# Reading a Binder Interface on a Nucleotidyltransferase Domain

The target is a nucleotidyltransferase domain-containing protein from a Poribacteria bacterium. The binder is a minibinder of 81 residues. Structures and outcomes alike are predictions made in silico, read from how a model rates the interface; nothing here is measured, and whether any design really binds is unknown.

Target sequence: MDDWKRGQMMKQKKSMPEYLKQRLIDALIGKHLQRVIVFGSYARGDYDQYSDLDIIIVCNTKLPFVERFREFHQLFELLVYTPQEFEGMVERENPFIMQALEYGIDILT

Starting binder sequence: SMAFTAADIIRILVKERDEISAKELLEFFKEVGDEKGIPLSFSSNSKARLYFKGLYNIVQEQENDEELKKEAEKVYEKLFA

Predicted complex (target, then binder):
């Protein structure tokens, strides 16, 4: 395996940057959230400088789905589900949710 | 005065599905958002596509209109096949 290909493989297996995890935690302080799940390239470790930070938030809310992300505008564009919605999708093995959870990282421990 | 819902957006998208093949989801959401006064402007087509997946899945989980859900699935497959 040449050095270029070895370098590429190592880049694709890197951890989520700790400063981004901390920035998300800081931005969410004081909010009543059940889960904050990072998924996609940052969770898999194959991100680059152009990759989107993909986030699912699970929280209690009475807002319609289309209004929910408005309360998180200082964060990236994200998806917000209620616990009932999220748990239901997991129970029924919704393909999108199951794919997100395969390598997903819940940063709330 | 009734809230504009995820199902309402999906109904519009299903109705316009032939035009969606020629138009990016980002443009579709911006137009709907501007018309209805809701925040559907996204920074990229990739984020618009992710939001559509979220929206689609809520409709599949919560709506009782089986014809809408079937038509929405056809659009989903066309966009993500």
């Amino acid at each position: 395996m040449d050095d270029w290909k070895r370098g590429q493989m190592m880049k694709q297996k890197k951890s989520m940057p700790e400063y981004l995890k901390q920035r998300l935690i800081d931005a969410l302080i004081g909010k009543h959230l059940q889960r904050v799940i990072v998924f996609g390239s940052y969770a898999r470790g194959d991100y680059d400088q152009y990759s989107d930070l993909d986030i699912i938030i699970v929280c209690n809310t009475k807002l319609p789905f289309v209004e929910r992300f408005r309360e998180f505008h200082q964060l990236f564009e994200l998806l917000v589900y209620t616990p009932q919605e999220f748990e239901g999708m997991v129970e029924r093995e919704n393909p999108f949710i199951m794919q997100a959870l395969e390598y997903g990282i819940d940063i709330l421990t | 005065s009734m809230a504009f819902t995820a199902a309402d957006i999906i109904r519009i998208l299903v109705k316009e599905r032939d035009e969606i093949s020629a138009k990016e989801l980002l443009e579709f959401f911006k137009e709907v958002g501007d018309e209805k006064g809701i925040p559907l402007s996204f920074s990229s087509n990739s984020k618009a596509r992710l939001y559509f997946k979220g929206l689609y899945n809520i409709v599949q989980e919560q709506e009782n209109d089986e014809e809408l859900k079937k038509e929405a699935e056809k659009v989903y497959e066309k966009l993500f096949a």

The site on the target mixes greasy and charged surface. Phe39, Phe65, Val66, Phe69, Leu79, Met89 and Phe96 offer hydrophobic contacts. Asp52, Asp54, Glu77 and Glu85 make much of the rest acidic, while Arg70 and Arg92 add positive charge and Asn94 can hydrogen-bond. The binder meets this surface with helix 1, a loop around residues 37 to 44, and above all helix 3.

Each question below changes the parent, meaning the best design so far. A variant becomes the new parent only if it is predicted to be better.

## Along helix 3

Q: Does L50I, in helix 3, make this binder a weaker binder of the target?

A: No, a stronger one is predicted, and the variant becomes the parent. The parent's Leu50 packs against the target's Phe39, Leu79 and Phe96, whereas Ile50 keeps only Leu79. Both side chains are hydrophobic, which suits these neighbors, but the contacts do not explain why the one with fewer of them comes out ahead.

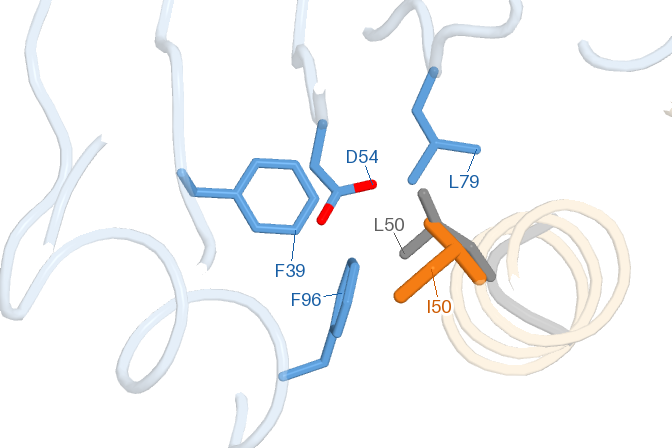
Close-up of L50I with the target's Phe39, Asp54, Leu79 and Phe96; the old side chain is gray, the new one orange and the target's residues blue. Dashes in these pictures mark polar contacts in a single prediction; the text counts only contacts that most of the models share.

Q: My supervisor asked me to check this, so I would be grateful for your help: is the K47Y, I50A version, with both changes in helix 3, a better binder than the parent?

A: No, it is predicted to be a much poorer one, and the parent stays. In the parent, Lys47 lies against the target's Asp52 and Glu77, forms a salt bridge with Asp54, and hydrogen-bonds to the backbone of Leu53 and Glu77. Ile50 packs on Leu79. The model finds no reliable placement for the variant, so its contacts cannot be read. Tyrosine lacks lysine's positive charge and alanine is smaller than isoleucine, so either change may contribute; the pair does not say which.

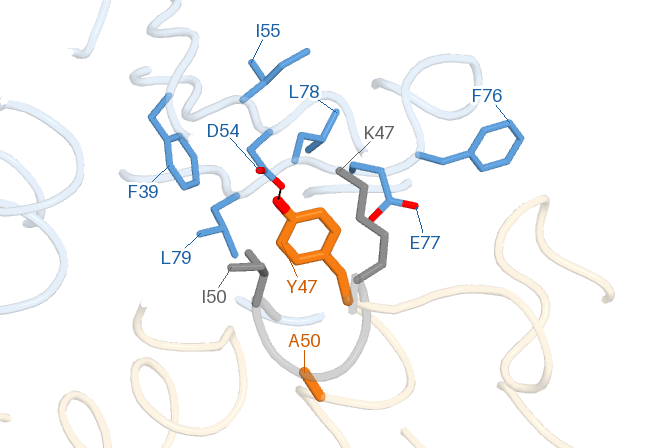
Close-up of K47Y and I50A with the target's Phe39, Asp54, Ile55, Phe76, Glu77, Leu78 and Leu79.

Q: I'd welcome your opinion on whether E61D, near the end of helix 3, pushes the affinity of the binder up or down.

A: Down, by the model's estimate, so the parent is kept. Glu61 packs on the target's Met89. Asp61 does the same and even shows a salt bridge with the target's Arg92. The contacts therefore do not account for the loss. Aspartate carries the same charge on a shorter side chain, and that lost length may matter here.

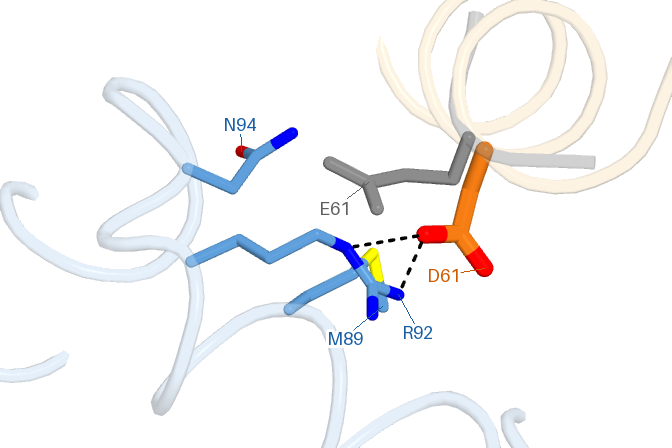
Close-up of E61D with the target's Met89, Arg92 and Asn94.

## The loop and the helix it leads into

Q: Gain, loss or no change from P39D, in the loop, together with K47E, in helix 3?

A: A large loss is predicted, and the parent stands. Pro39 packs on the target's Phe69; Asp39 moves to Arg70. Lys47 gives up its salt bridge with Asp54 and its hydrogen bonds to the backbone of Leu53 and Glu77, and Glu47 merely packs on Glu77. The binder's Ser43 also loses its hydrogen bonds to Glu77. New contacts from Ser46, Ile50 and Tyr51 do not make up for this. A negative side chain among the target's acids probably meets repulsion at position 47, though the two changes are not tested apart.

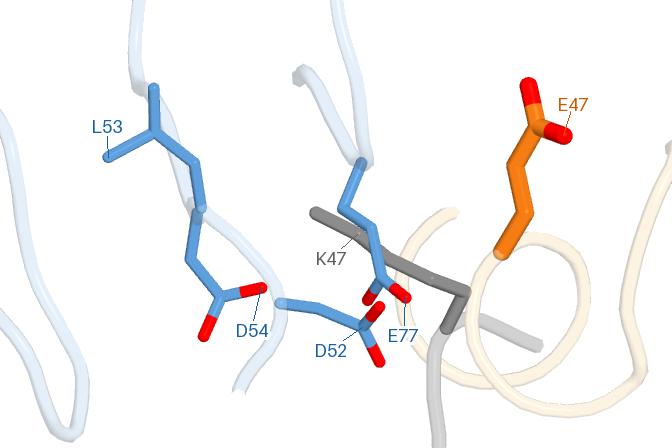
Close-up of K47E with the target's Asp52, Leu53, Asp54 and Glu77.

Q: Would S44Q, in the loop, and Q62E, late in helix 3, help or hurt the interaction with the target?

A: Hurt, and badly, according to the prediction; the parent is unchanged. Ser44 makes only slight contact with the target's Asp52, while Gln62 hydrogen-bonds to its Glu85. The variant yields no trustworthy pose. Q62E sets a negative charge near another negative charge, which is a likely handicap, but S44Q arrives with it and the blame cannot be divided.

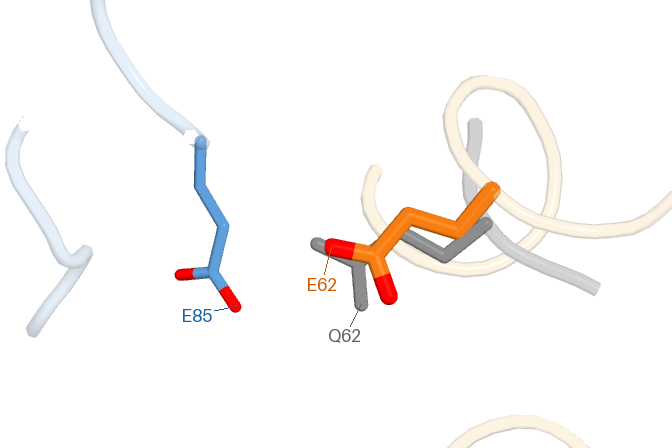
Close-up of Q62E with the target's Glu85.

Q: Would you be able to tell me whether F4Y, near the start of the chain, and Y51R, in helix 3, damage the interface between this binder and the target?

A: Yes, binding is predicted to suffer heavily, so the parent carries on. Phe4 lightly touches the target's Pro64 and Val66, and Tyr51 packs on Phe65. With both changes, the model cannot place the binder with confidence. Arginine brings a charge to a spot where an aromatic ring meets a hydrophobic one, a plausible cause, although F4Y is not ruled out.

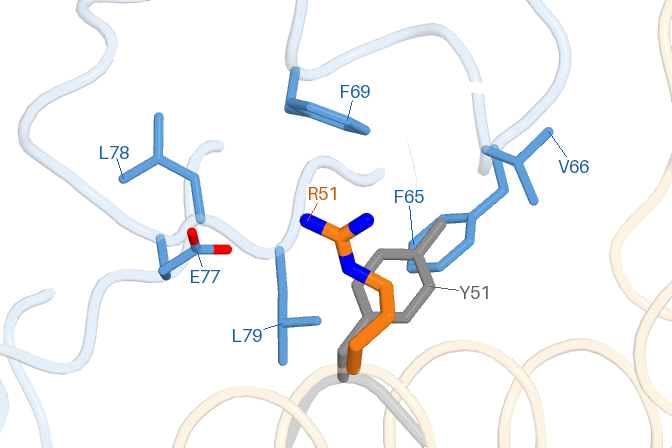
Close-up of Y51R with the target's Phe65, Val66, Phe69, Glu77, Leu78 and Leu79.

Q: Does F42Y, in the loop, make this binder a weaker binder of the target?

A: Yes, far weaker in the model's view, and the parent remains. Phe42 packs on the target's Glu77, and no dependable pose exists to show what Tyr42 does instead. This is a single change, so the drop belongs to it. Tyrosine differs from phenylalanine only by a hydroxyl, which may be poorly accommodated here, but the contacts do not prove it.

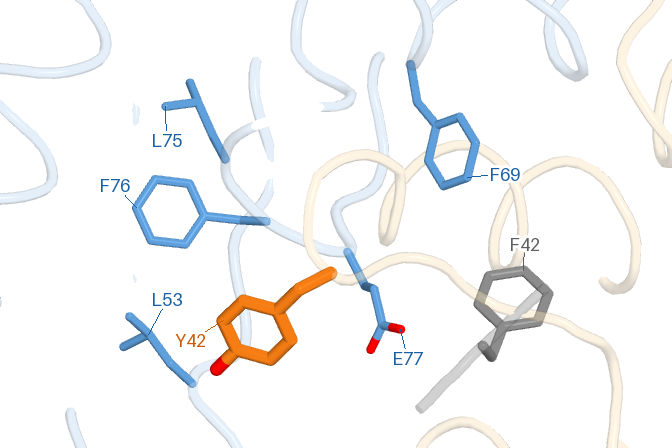
Close-up of F42Y, with the variant laid onto the earlier design's pose, and the target's Leu53, Phe69, Leu75, Phe76 and Glu77.

Q: My supervisor has another one for me to check, and I would be glad of your help: is the version with I38D, in the loop, and K47R, in helix 3, a better binder than the parent?

A: No, it is predicted to be a much poorer binder, and the parent holds its place. Ile38 brushes the target's Val66, Glu67 and Arg70. Lys47 has its salt bridge with Asp54, its backbone hydrogen bonds and its packing on Asp52 and Glu77. The variant's own pose is too uncertain to interpret. Arginine keeps the positive charge, so charge loss at position 47 cannot be the reason; swapping a hydrophobic side chain for an acid at position 38 may be, but the pair leaves this open.

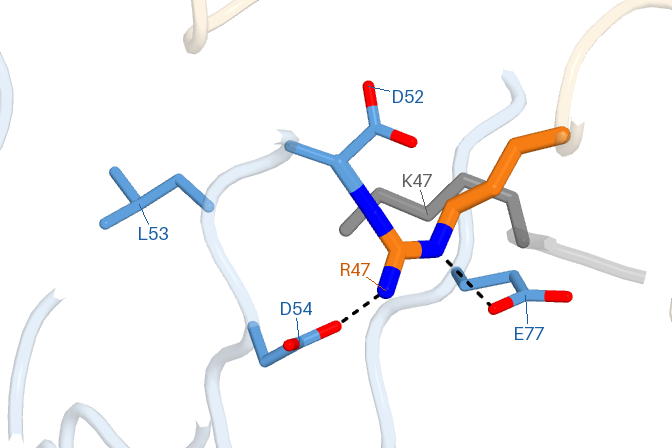
Close-up of K47R with the target's Asp52, Leu53, Asp54 and Glu77.

## The later turns of helix 3, with a return to the loop

Q: I'd welcome your opinion on whether G54A and I58Y, both in helix 3, push the affinity of the binder up or down.

A: Up, the model predicts, and this variant is the new parent. Gly54 only grazes the target, while Ala54 packs on its Leu79 and Phe96. Tyr58 keeps Ile58's packing on Phe65, Tyr81 and Glu85 and adds hydrogen bonds to Arg68 and Glu85. Elsewhere the binder's Glu61 gains a hydrogen bond to Asn94, while Ser46, Lys47 and Gln62 each lose one. Tyrosine is both aromatic and polar, which plausibly suits this mixed patch, but the two changes share the credit.

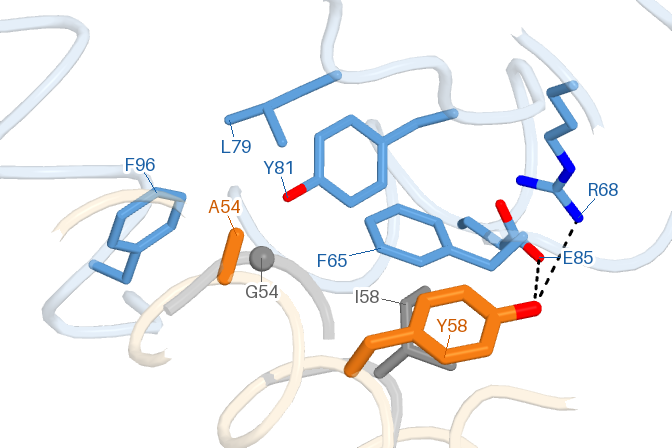
Close-up of I58Y and G54A with the target's Phe65, Arg68, Leu79, Tyr81, Glu85 and Phe96.

Q: Gain, loss or no change from F42P, in the loop?

A: No real change is predicted, so the parent is retained. Phe42 packs on the target's Glu77, and Pro42 has only a faint contact there. The backbone hydrogen bond from the binder's Gly37 to Arg70 disappears, while Asn57 now packs on Asn94. The aromatic ring at position 42 thus seems dispensable, even though F42Y fares so badly in the earlier parent.

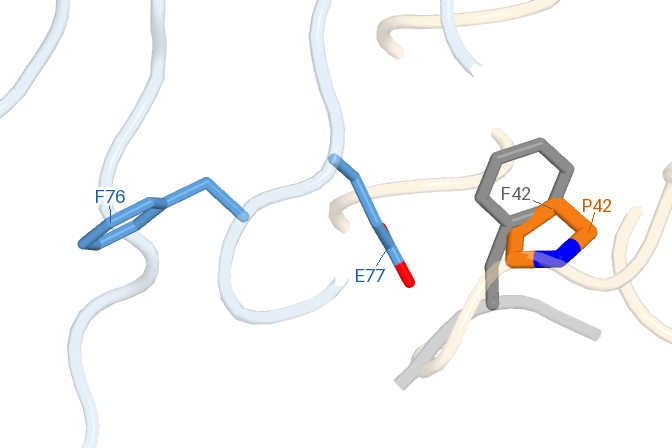
Close-up of F42P with the target's Phe76 and Glu77.

Q: Would I50R and Y58F, both in helix 3, help or hurt the interaction with the target?

A: Neither, really: the prediction puts the variant level with the parent, which stays. Ile50 packs on the target's Phe39. Arg50 packs on Phe39, Asp54 and Phe96 and forms a salt bridge with Asp54. Phe58 keeps Tyr58's packing on Phe65, Tyr81 and Glu85 but loses the hydrogen bonds to Arg68 and Glu85. Asn57 gains packing on Asn94, and Ser44 loses a hydrogen bond to Asp52. A gain at one position may be offsetting a loss at the other, but the pair cannot confirm it.

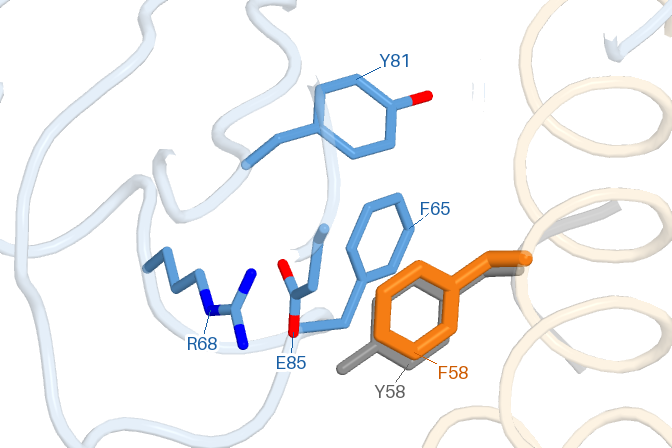
Close-up of Y58F with the target's Phe65, Arg68, Tyr81 and Glu85.

Q: Would you be able to tell me whether Y58P, in helix 3, damages the interface between this binder and the target?

A: Yes, severely, if the prediction holds, and the parent is kept. Tyr58 packs on the target's Phe65, Tyr81 and Glu85 and hydrogen-bonds to Arg68 and Glu85. For Pro58 the model offers no pose it trusts. Proline generally disrupts a helix, and it also lacks tyrosine's ring and hydroxyl, so a large loss from this single change is unsurprising.

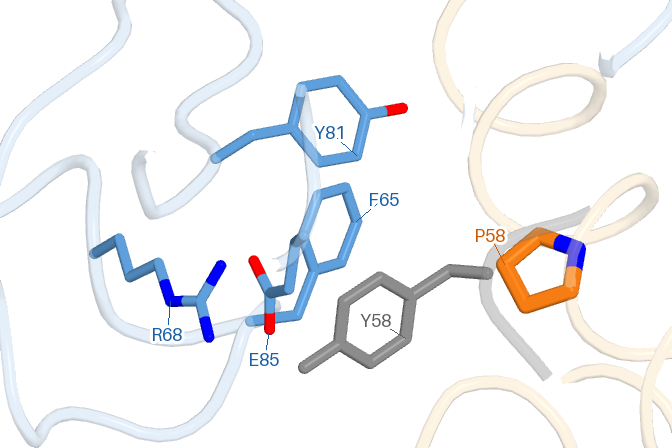
Close-up of Y58P with the target's Phe65, Arg68, Tyr81 and Glu85.

Q: Do Y58F and E61R, both in helix 3, make this binder a weaker binder of the target?

A: Yes, much weaker by prediction, and the parent does not move. Alongside Tyr58's contacts, Glu61 packs on the target's Met89, forms a salt bridge with Arg92 and hydrogen-bonds to Asn94. The variant's arrangement cannot be modelled with confidence. E61R probably sets positive charge against the positive Arg92. Y58F also appears in a variant that stays level, which hints at E61R without proving it.

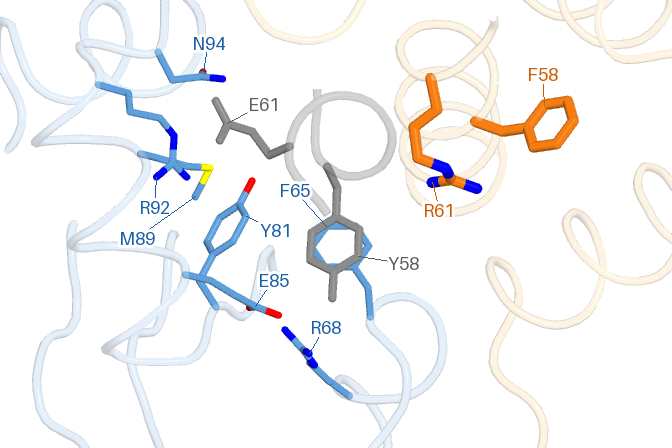
Close-up of Y58F and E61R, with the variant laid onto the earlier design's pose, and the target's Phe65, Arg68, Tyr81, Glu85, Met89, Arg92 and Asn94.

Q: One more request from my supervisor, if you can help: is the L55R version, changed in helix 3, a better binder than the parent?

A: No, it is predicted to be a far poorer binder, so the parent stays. Leu55 packs on the target's Phe65, a hydrophobic pairing. No firm pose emerges for Arg55. The change stands alone, and the likely reason is that a charged side chain is a poor substitute for a greasy one against this phenylalanine.

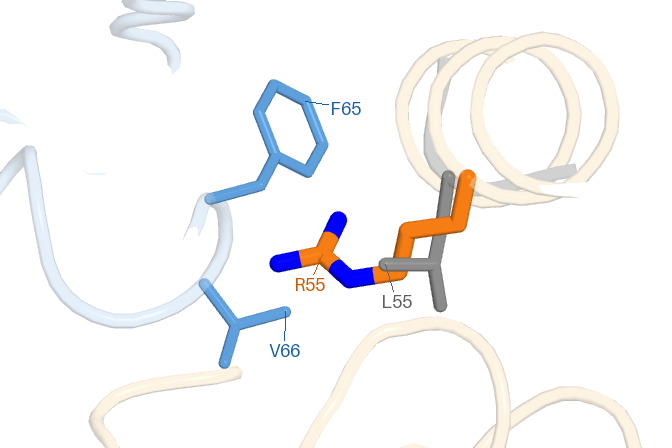
Close-up of L55R with the target's Phe65 and Val66.

## Loop, helix 3 and helix 1

Q: I'd welcome your opinion on whether F42M, in the loop, and K53T, in helix 3, push the affinity of the binder up or down.

A: Down, and steeply, in the model's estimate; the parent remains. Phe42 packs on the target's Glu77 and Lys53 on its Phe96. The variant has no pose worth reading. Threonine is shorter than lysine and may cover Phe96 less well, but methionine is still hydrophobic, and the known contacts do not explain so large a fall.

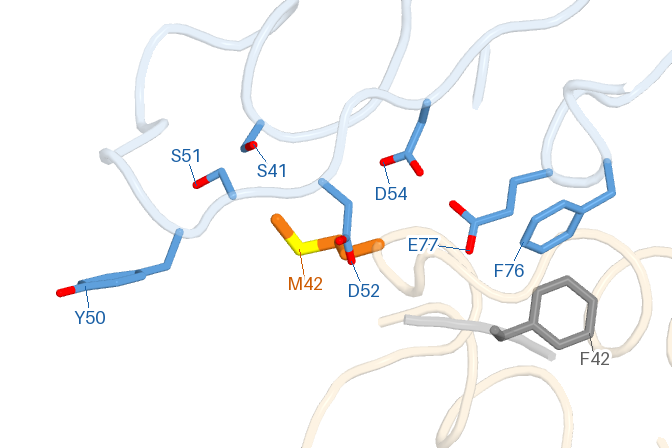
Close-up of F42M, with the variant laid onto the earlier design's pose, and the target's Ser41, Tyr50, Ser51, Asp52, Asp54, Phe76 and Glu77.

Q: Gain, loss or no change from K47Y and K53R, both in helix 3?

A: A heavy loss is predicted, and the parent is untouched. Lys47 packs on the target's Asp52 and Glu77, hydrogen-bonds to the backbone of Leu53 and forms a salt bridge with Asp54; Lys53 packs on Phe96. The variant's position on the target is left unresolved. Tyr47 again gives up a positive charge in an acidic setting, the likelier weakness, since Arg53 keeps its charge. Still, neither change is tested alone.

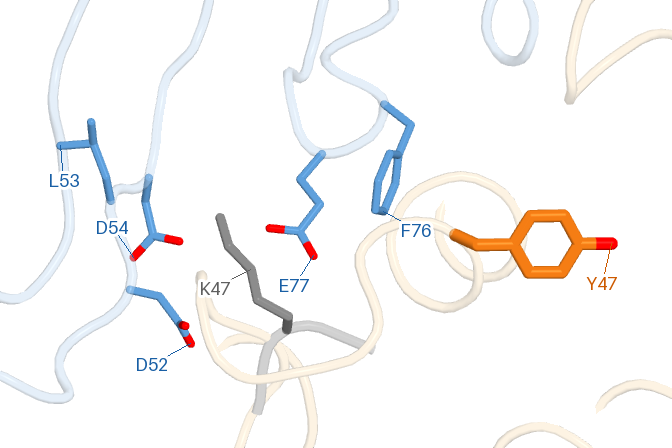
Close-up of K47Y, with the variant laid onto the earlier design's pose, and the target's Asp52, Leu53, Asp54, Phe76 and Glu77.

Q: Would I50L and Y51F, neighbors in helix 3, help or hurt the interaction with the target?

A: Help, the model predicts, and the variant takes over as parent. Ile50 packs on the target's Phe39 alone; Leu50 packs on Phe39, Asp54 and Phe96. Phe51 keeps Tyr51's packing on Leu79. Ile38 gains contact with Glu67 and Asn57 with Asn94, while Ser44 loses its hydrogen bond to Asp52. The broader hydrophobic contact of Leu50 is a plausible source of the gain, though Y51F may share in it. Leucine now returns to a position where isoleucine was earlier preferred, in a helix that has since changed around it.

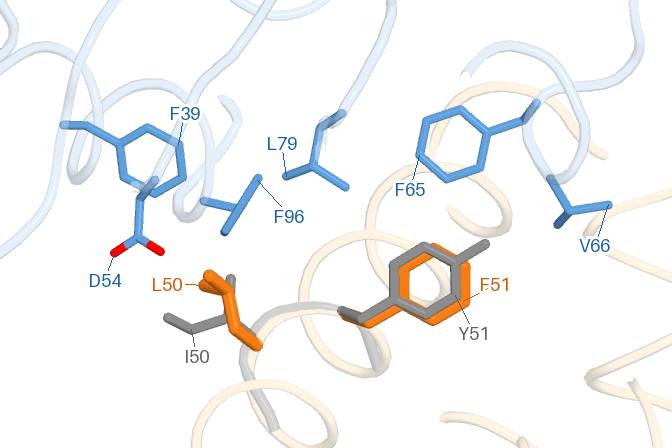
Close-up of I50L and Y51F with the target's Phe39, Asp54, Phe65, Val66, Leu79 and Phe96.

Q: Would you be able to tell me whether I9L, in helix 1, and N64D, in the loop after helix 3, damage the interface between this binder and the target?

A: Yes, binding is predicted to suffer greatly, and the parent stays. Ile9 packs on the target's Val66, while Asn64 has no steady contact with the target. The model cannot settle on a pose for the variant. Leucine and isoleucine are alike in size and greasiness, so the contacts leave this result unexplained.

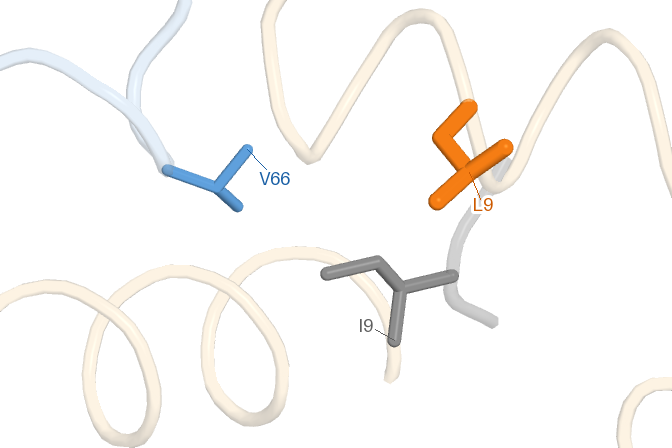
Close-up of I9L, with the variant laid onto the earlier design's pose, and the target's Val66.

## The best design

The best design is the I50L, Y51F variant. Position 50 is back to its original leucine, so the design differs from the start by Y51F, G54A and I58Y. It is predicted to be far better than the start, with a confidently modelled interface.

Final binder sequence: SMAFTAADIIRILVKERDEISAKELLEFFKEVGDEKGIPLSFSSNSKARLFFKALYNYVQEQENDEELKKEAEKVYEKLFA

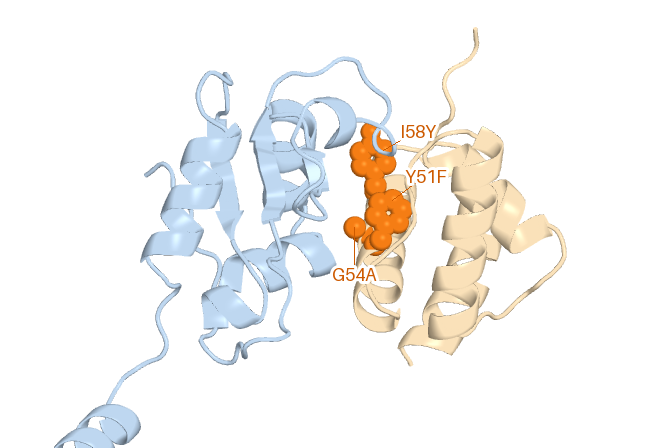
The whole final complex, with the target pale blue, the binder pale orange, and the side chains that differ from the start shown as orange spheres.

## What this target wants from a binder

The predictions favor a helix 3 that is greasy in its middle and polar at its edges. At position 50, leucine or isoleucine suits the target's Phe39, Leu79 and Phe96; arginine is tolerated in one pair. Position 51 favors an aromatic ring, position 54 a small alanine, and position 55 a leucine against Phe65, where arginine alone is costly.

Position 58 favors tyrosine, which packs on Phe65 and Tyr81 and hydrogen-bonds to Arg68 and Glu85. Proline there is best avoided, while the cost of phenylalanine is unclear. Position 61 favors glutamate, facing Arg92 and Asn94: aspartate alone is worse, and arginine fails in a pair.

Lysine at position 47 answers Asp52, Asp54 and Glu77. Tyrosine, glutamate and arginine all appear there only in variants that fail badly, but always beside a second change, so the case for lysine is strong rather than proven. Lysine 53 rests on similar paired evidence.

In the loop, Ser43 hydrogen-bonds to Glu77 and is best left able to do so. Position 42 accepts phenylalanine or proline but not tyrosine. Ile9 and Ile38 offer hydrophobic contact near Val66, and changes there fail only in company. Overall, the predictions favor matching grease with grease and acid with base, and they advise against new negative charge beside the target's acids.